Scientist: The target is the phage head closure protein from Peribacillus, possibly a single domain of it: MDTRIEIGGYENIKDPITFISKRTWLKKYSTMSEKLKPITRSVYNESLPQTEYTISFRIRYKKGLKSGMIVKYKDAEYQLLFTEDSTRLKHEMILRCKDVK

The starting nanobody, numbered sequentially along its chain, is: QVQLQESGGGLVQAGESLRLSCAASGGTSSITGMGWFRQAPGKEREFVASINLLFDRTYAMDFVKGRFTISRDNSKNTLYLQMNSLKPEDTAVYYCAAKLLYSSDYSDDRYAYWGQGTQVTVSS

Predicted starting complex, target first:
Amino acid sequence: MDTRIEIGGYENIKDPITFISKRTWLKKYSTMSEKLKPITRSVYNESLPQTEYTISFRIRYKKGLKSGMIVKYKDAEYQLLFTEDSTRLKHEMILRCKDVK
Amino acid sequence: QVQLQESGGGLVQAGESLRLSCAASGGTSSITGMGWFRQAPGKEREFVASINLLFDRTYAMDFVKGRFTISRDNSKNTLYLQMNSLKPEDTAVYYCAAKLLYSSDYSDDRYAYWGQGTQVTVSS
């Protein structure tokens, strides 16, 4: 794991001085991650299913991650589609994400 | 696969209080937010209040702020709307709604599941 990501979401929050709502980043986690390589083929699966996700991250386990949250990686944002348990390590999980437009 | 059931509506006089309940069942672990909407006769359905289940933040529209409080029972997938100081203009059918995909948008097309509604009538 060599790259820090932020996981969170945007909310419209009213500024207490101006009373104007602004789209505000709310960070739930900042964590080290390993960006996974695309799955090409497995030994026991001759074909890979085509999926909507385009990028994946391995992280240490975090509670409360849900679809639609945003993963900030370097200068880009990705939408979390779902999570998977790591088959190698029980204390790790995989974030399956897609590009945000 | 989420079912929502509202209760607690009724007829009250102006200035009185009501508490609406919304029981959620089914695949509720995937819900990212819940909210209340209302629709008065001849009007479009309007957003009232919501709770963000990821950050435990609540939001209510200015026309009900200070009078209505949205809350949730941690142990029972139940959403509440405490409505105080009711006015005749609060008369409407109140709907509970839930969304699966997290978003900051309050528009009703972001909510995947809806209850049947409960009538609230406030007489002067």

Colleague: All the structures and binding effects we discuss are predicted by computation, and none is measured.

Scientist: The first candidate is L54M, in the binder's CDR2. How does it fare?

Colleague: It ranks far lower than the start. L54 lies against target K66 and M69, and its backbone hydrogen-bonds to target K28. With methionine, the model cannot place the binder reliably. Both residues are hydrophobic, so the longer, unbranched shape may be the trouble.

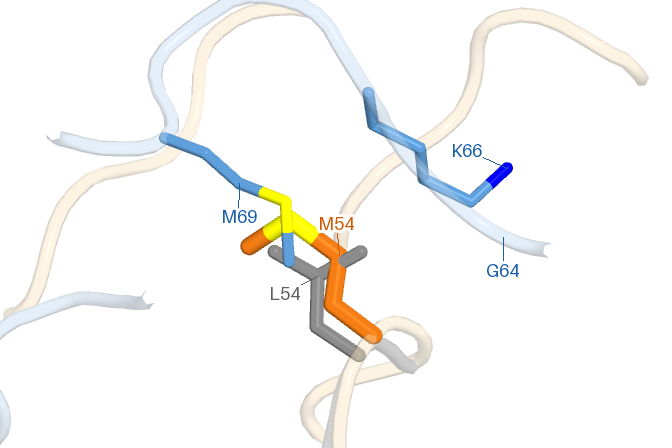
L54M is shown near target K66 and M69, with the old side chain in gray, the new one in orange and target residues in blue. Dashes in these pictures mark polar contacts in a single prediction; some don't hold up in repeat predictions, and the text doesn't count them.

Scientist: What about L54V?

Colleague: That is a large predicted gain, and it becomes the incumbent. Valine keeps leucine's contacts with target K28, K66 and M69, so the contacts alone don't explain it. Perhaps a shorter, more rigid side chain sits more easily against methionine and the hydrocarbon stem of lysine.

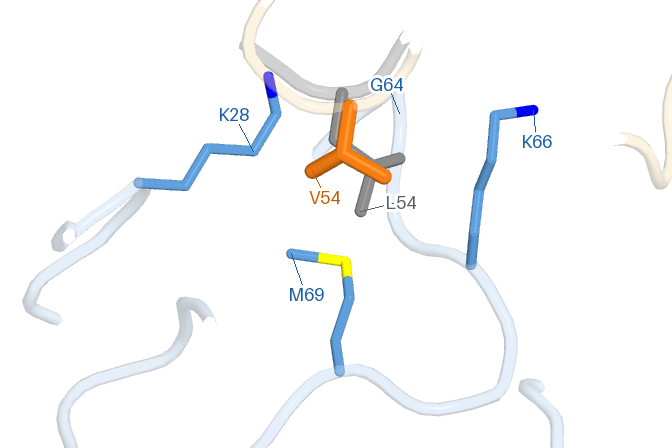
L54V is shown with target K28, K66 and M69.

Scientist: Next comes S29A/T32I/F55I, spanning CDR1 and CDR2.

Colleague: The combination is computed to be strongly unfavorable. In the incumbent, S29 makes a backbone hydrogen bond to K66, in a target loop, and T32 leans on the same lysine. F55 covers target G8, G9, L26 and K28. The candidate has no trustworthy bound arrangement, and with three edits at once I can't assign the blame.

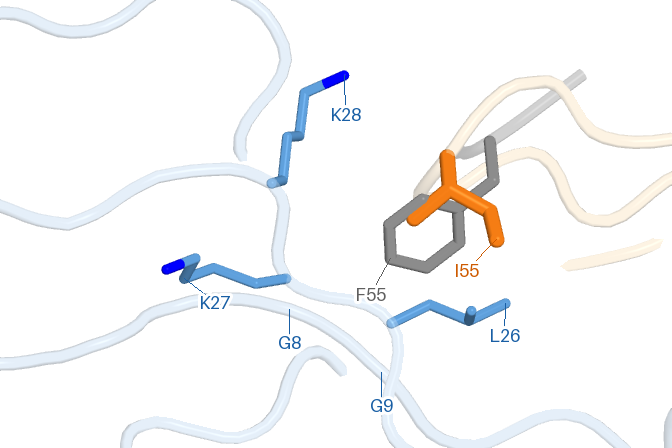
The F55I edit appears with target G8, G9, L26 and K28.

Scientist: And Y102R, in CDR3?

Colleague: By the model, it is much less likely to bind. Y102 touches target G9, G68 and M69, hydrogen-bonds to E11 and the backbone of Y10, and pairs backbone to backbone with S67. Arginine could in principle pair with E11, yet the predicted complex becomes uncertain. A flexible, charged chain probably cannot replace a flat ring over those glycines.

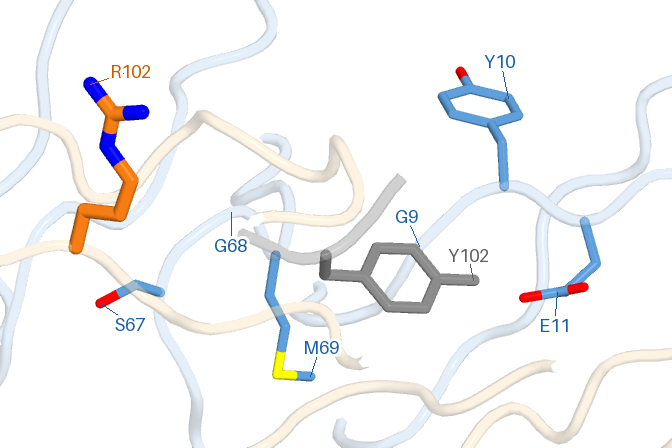
Y102R is overlaid on the earlier design's pose, near target G9, Y10, E11 and G68.

Scientist: What does S104M do, in the same loop?

Colleague: The ranking is essentially unchanged, so the incumbent stays. S104 touches target E11 and makes a backbone hydrogen bond to N12. Methionine keeps E11 and reaches Y10 and R23, but loses that bond. The position seems to have spare room, and the changes may cancel.

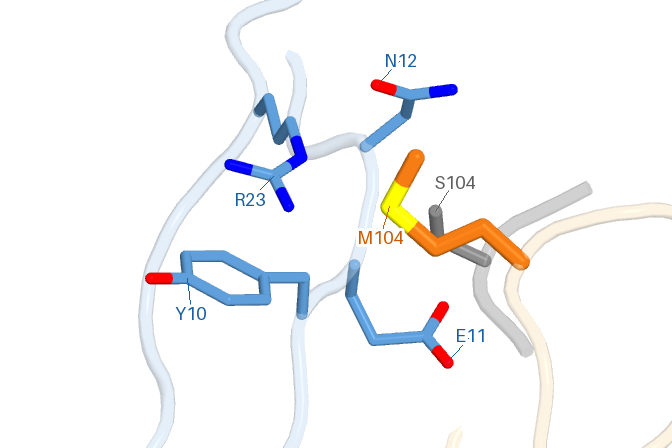
S104M is shown beside target Y10, E11, N12 and R23.

Scientist: Suppose the binder takes V54D.

Colleague: That is expected to reduce affinity sharply, and no dependable complex emerges. With target K28 and K66 nearby, an acid might look attractive. But valine rests against K66 and M69, and a carboxylate there would probably shed water without adequate compensation. A nearby lysine does not guarantee a salt bridge.

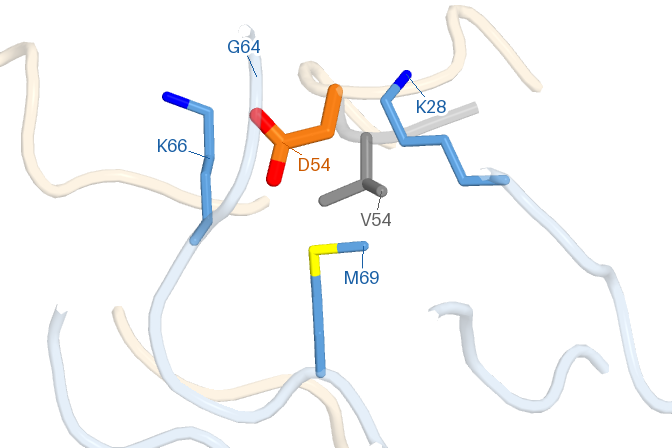
V54D is superimposed on the earlier design's pose, with target K28, K66 and M69.

Scientist: How does F55I do alone?

Colleague: It ranks far below the incumbent, with the binder's placement left unresolved. This edit could therefore account for the earlier triple's result, though S29A and T32I remain untested alone. Target G8 and G9 have no side chains, so a ring can lie close to the strand while reaching L26 and K28. Isoleucine is hydrophobic but lacks that broad face.

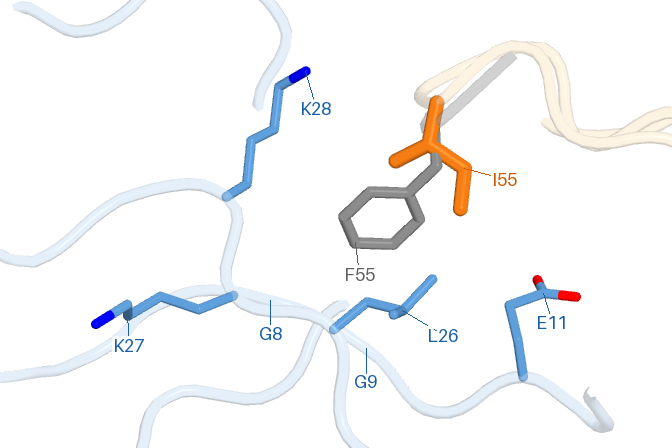
F55I is laid over the earlier design's pose, beside target G8, G9, L26 and K28.

Scientist: What happens with Y102I?

Colleague: A large predicted loss, and the model settles on no convincing binding mode. Isoleucine has neither tyrosine's ring to cover target G9, G68 and M69 nor its hydroxyl for hydrogen bonding. Taken with arginine, this suggests that neither length nor hydrophobicity is enough here.

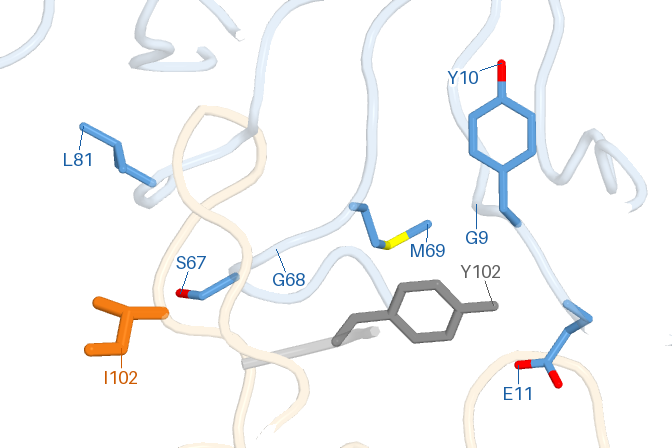
Y102I is placed on the earlier design's pose, near target G9, Y10, G68 and M69.

Scientist: Where does V54N land?

Colleague: Far lower than the incumbent. Valine's contacts with target K28, K66 and M69 give way to an unreliable docking. Asparagine resembles aspartate without the charge, so charge alone is unlikely to explain the aspartate result. Polar groups seem poorly suited to this spot.

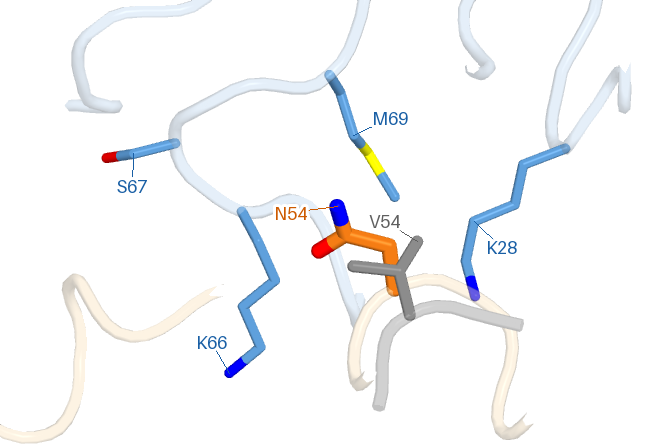
V54N appears with target K28, K66, S67 and M69.

Scientist: The next candidate is T32Y/F55S/S104G.

Colleague: It is much less likely to bind, according to the model, which cannot position it with confidence. The edits put a bulky ring where T32 meets target K66, remove the ring over G8 and G9, and loosen the backbone beside E11 and N12. Given F55I, I suspect F55S, but nothing separates the three.

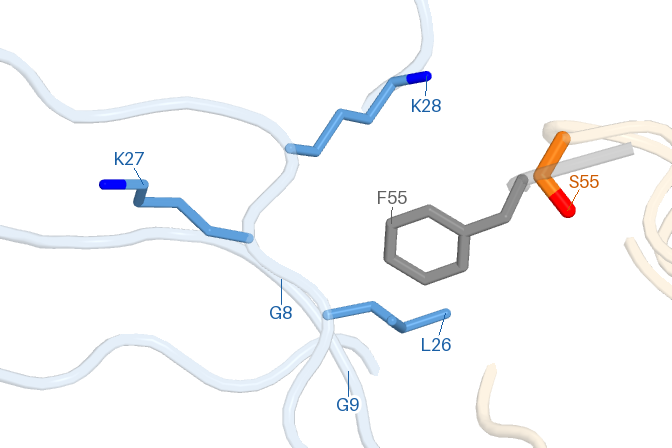
The F55S edit is overlaid on the earlier design's pose, with target G8, G9, L26 and K28.

Scientist: And S103R, in CDR3?

Colleague: It is computed to be highly unfavorable. Neither serine nor arginine makes a lasting contact with the target, so the contacts offer no explanation. The position adjoins Y102, and an effect on the loop's shape is possible, but that is a guess.

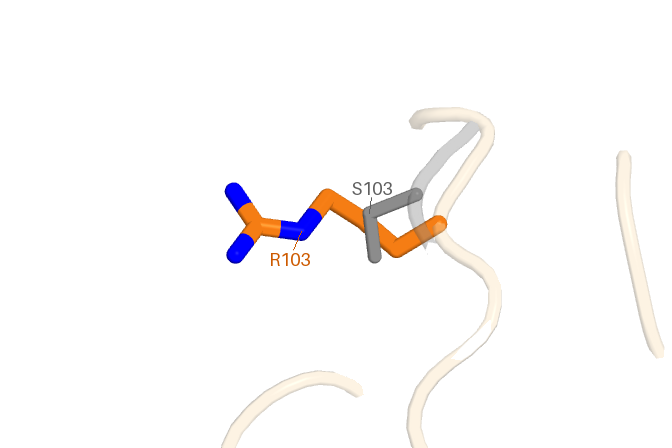
S103R is shown with no target residue close enough to draw.

Scientist: What about R57G, in CDR2?

Colleague: It ranks lower, though less drastically. R57 rests against target I13, and glycine gives up that contact. Since isoleucine is nonpolar, arginine's hydrocarbon stem is probably the useful part. Glycine may also make the loop floppier.

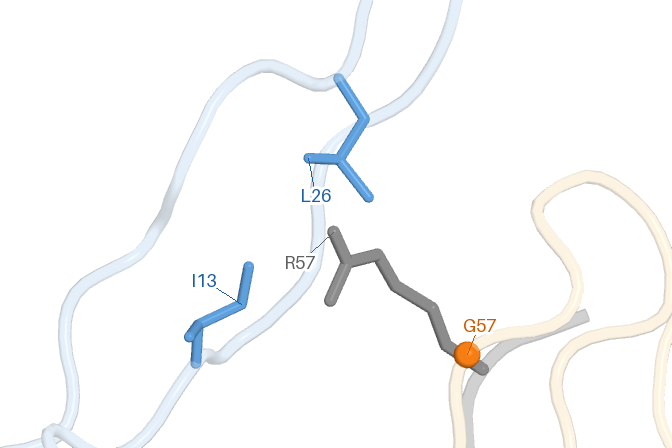
R57G is shown near target I13 and L26.

Scientist: How does V54Y compare?

Colleague: The prediction is a large loss, with no reliable fit to the target. The ring is presumably too big for the space valine occupies beside target K66 and M69. Across the series, valine leads, leucine follows, and longer, bulkier or polar residues fare badly, which points to a tight nonpolar site.

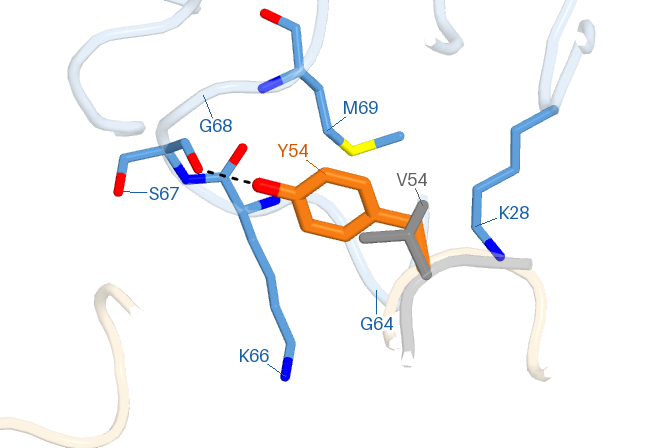
V54Y appears with target K28, K66, G68 and M69.

Scientist: Then there is A112D, in CDR3.

Colleague: That is expected to enhance affinity, and it becomes the incumbent. Neither residue touches the target consistently. Elsewhere, binder K65 no longer sits close to the like-charged target K14, while Y102 loses its hydrogen bond to E11. Less repulsion might help, but the contacts don't establish why this edit is favored.

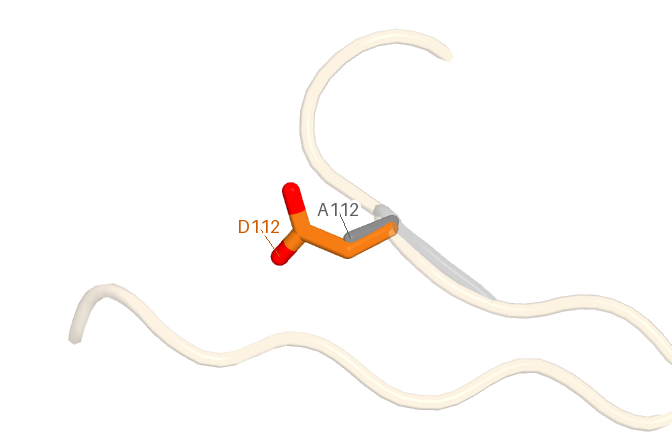
A112D is shown with no target residue near enough to draw.

Scientist: What comes of F55H/Y59E/Y102F?

Colleague: It ranks far lower, and the bound arrangement becomes uncertain. Histidine puts a smaller, more polar ring over target G8, G9 and L26. Y59, in CDR2, has no persistent target contact in the incumbent. Phenylalanine at 102 keeps the ring but drops the hydroxyl that probably bonds to the backbone of target Y10. Any of these could matter, and their effects can't be told apart.

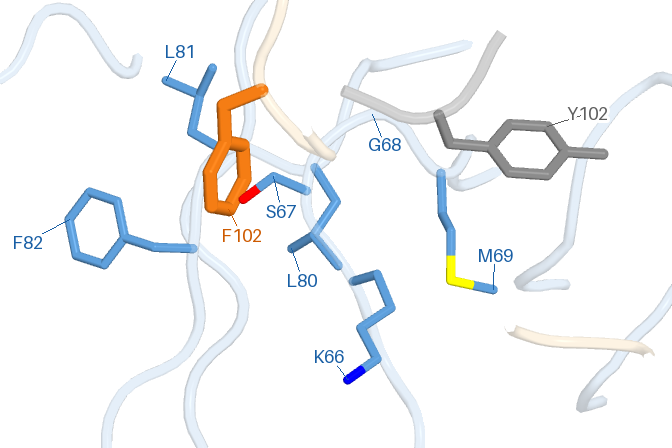
The Y102F edit is superimposed on the earlier design's pose, near target S67, G68, M69 and L81.

Scientist: And R57I/S104P/S107T?

Colleague: Together they are computed to be favorable, and the candidate replaces the incumbent. I57 keeps the contact with target I13, now with a wholly nonpolar side chain. P104 trades contact with target E11 for Y10 and R23, keeps the backbone hydrogen bond to N12, and may stiffen CDR3. Position 107 stays clear of the target.

The unedited binder residue Y59 now meets target N12 and K14 and hydrogen-bonds to S21. Meanwhile V54 loses its backbone bond to K28, and F55 its contact with G9. The interface seems to shift a little, and no single edit can take the credit.

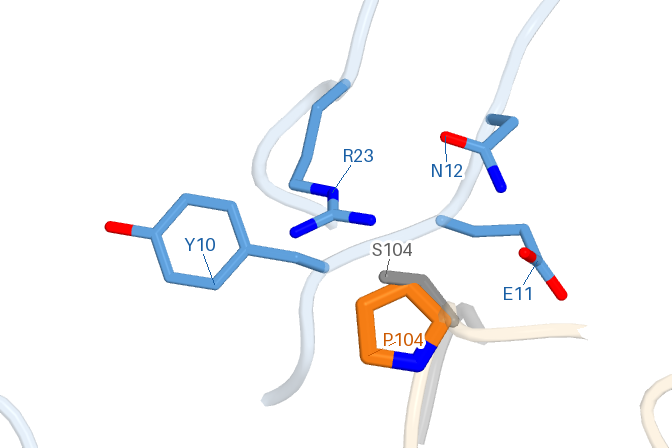
The S104P edit is shown with target Y10, E11, N12 and R23.

Scientist: Which design is best overall?

Colleague: That last one, carrying L54V/R57I/S104P/S107T/A112D. It ranks far higher than the start, and its interface is predicted with confidence. Its sequence is: QVQLQESGGGLVQAGESLRLSCAASGGTSSITGMGWFRQAPGKEREFVASINLVFDITYAMDFVKGRFTISRDNSKNTLYLQMNSLKPEDTAVYYCAAKLLYSPDYTDDRYDYWGQGTQVTVSS

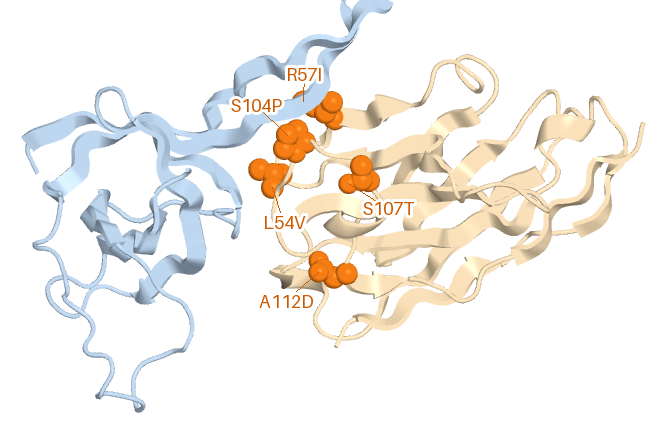
The whole final complex is shown with the target in pale blue, the binder in pale orange and side chains that differ from the start as orange spheres.

Scientist: So what does this target want from a binder?

Colleague: The predictions favor three anchors on the binder: a compact, branched, nonpolar valine at 54 against target K66 and M69, phenylalanine at 55 over G8, L26 and K28, and tyrosine at 102 across G9, Y10, G68 and M69. Around them, they favor a side chain with nonpolar surface at 57 for target I13 and, for unclear reasons, aspartate at 112. Position 104 is more tolerant, accepting serine, methionine or, alongside other edits, proline.

The final model also has polar contacts that no edit tests alone. Binder S29 bonds to target K66, N52 to E11, Y59 to S21, and Y106 to E11 and N12. Binder D62 and D105 form salt bridges with target K14 and R23, although binder K65 is again close to K14.

The predictions argue against polar, long or bulky residues at 54, giving up the ring at 55 or 102, glycine at 57 and arginine at 103.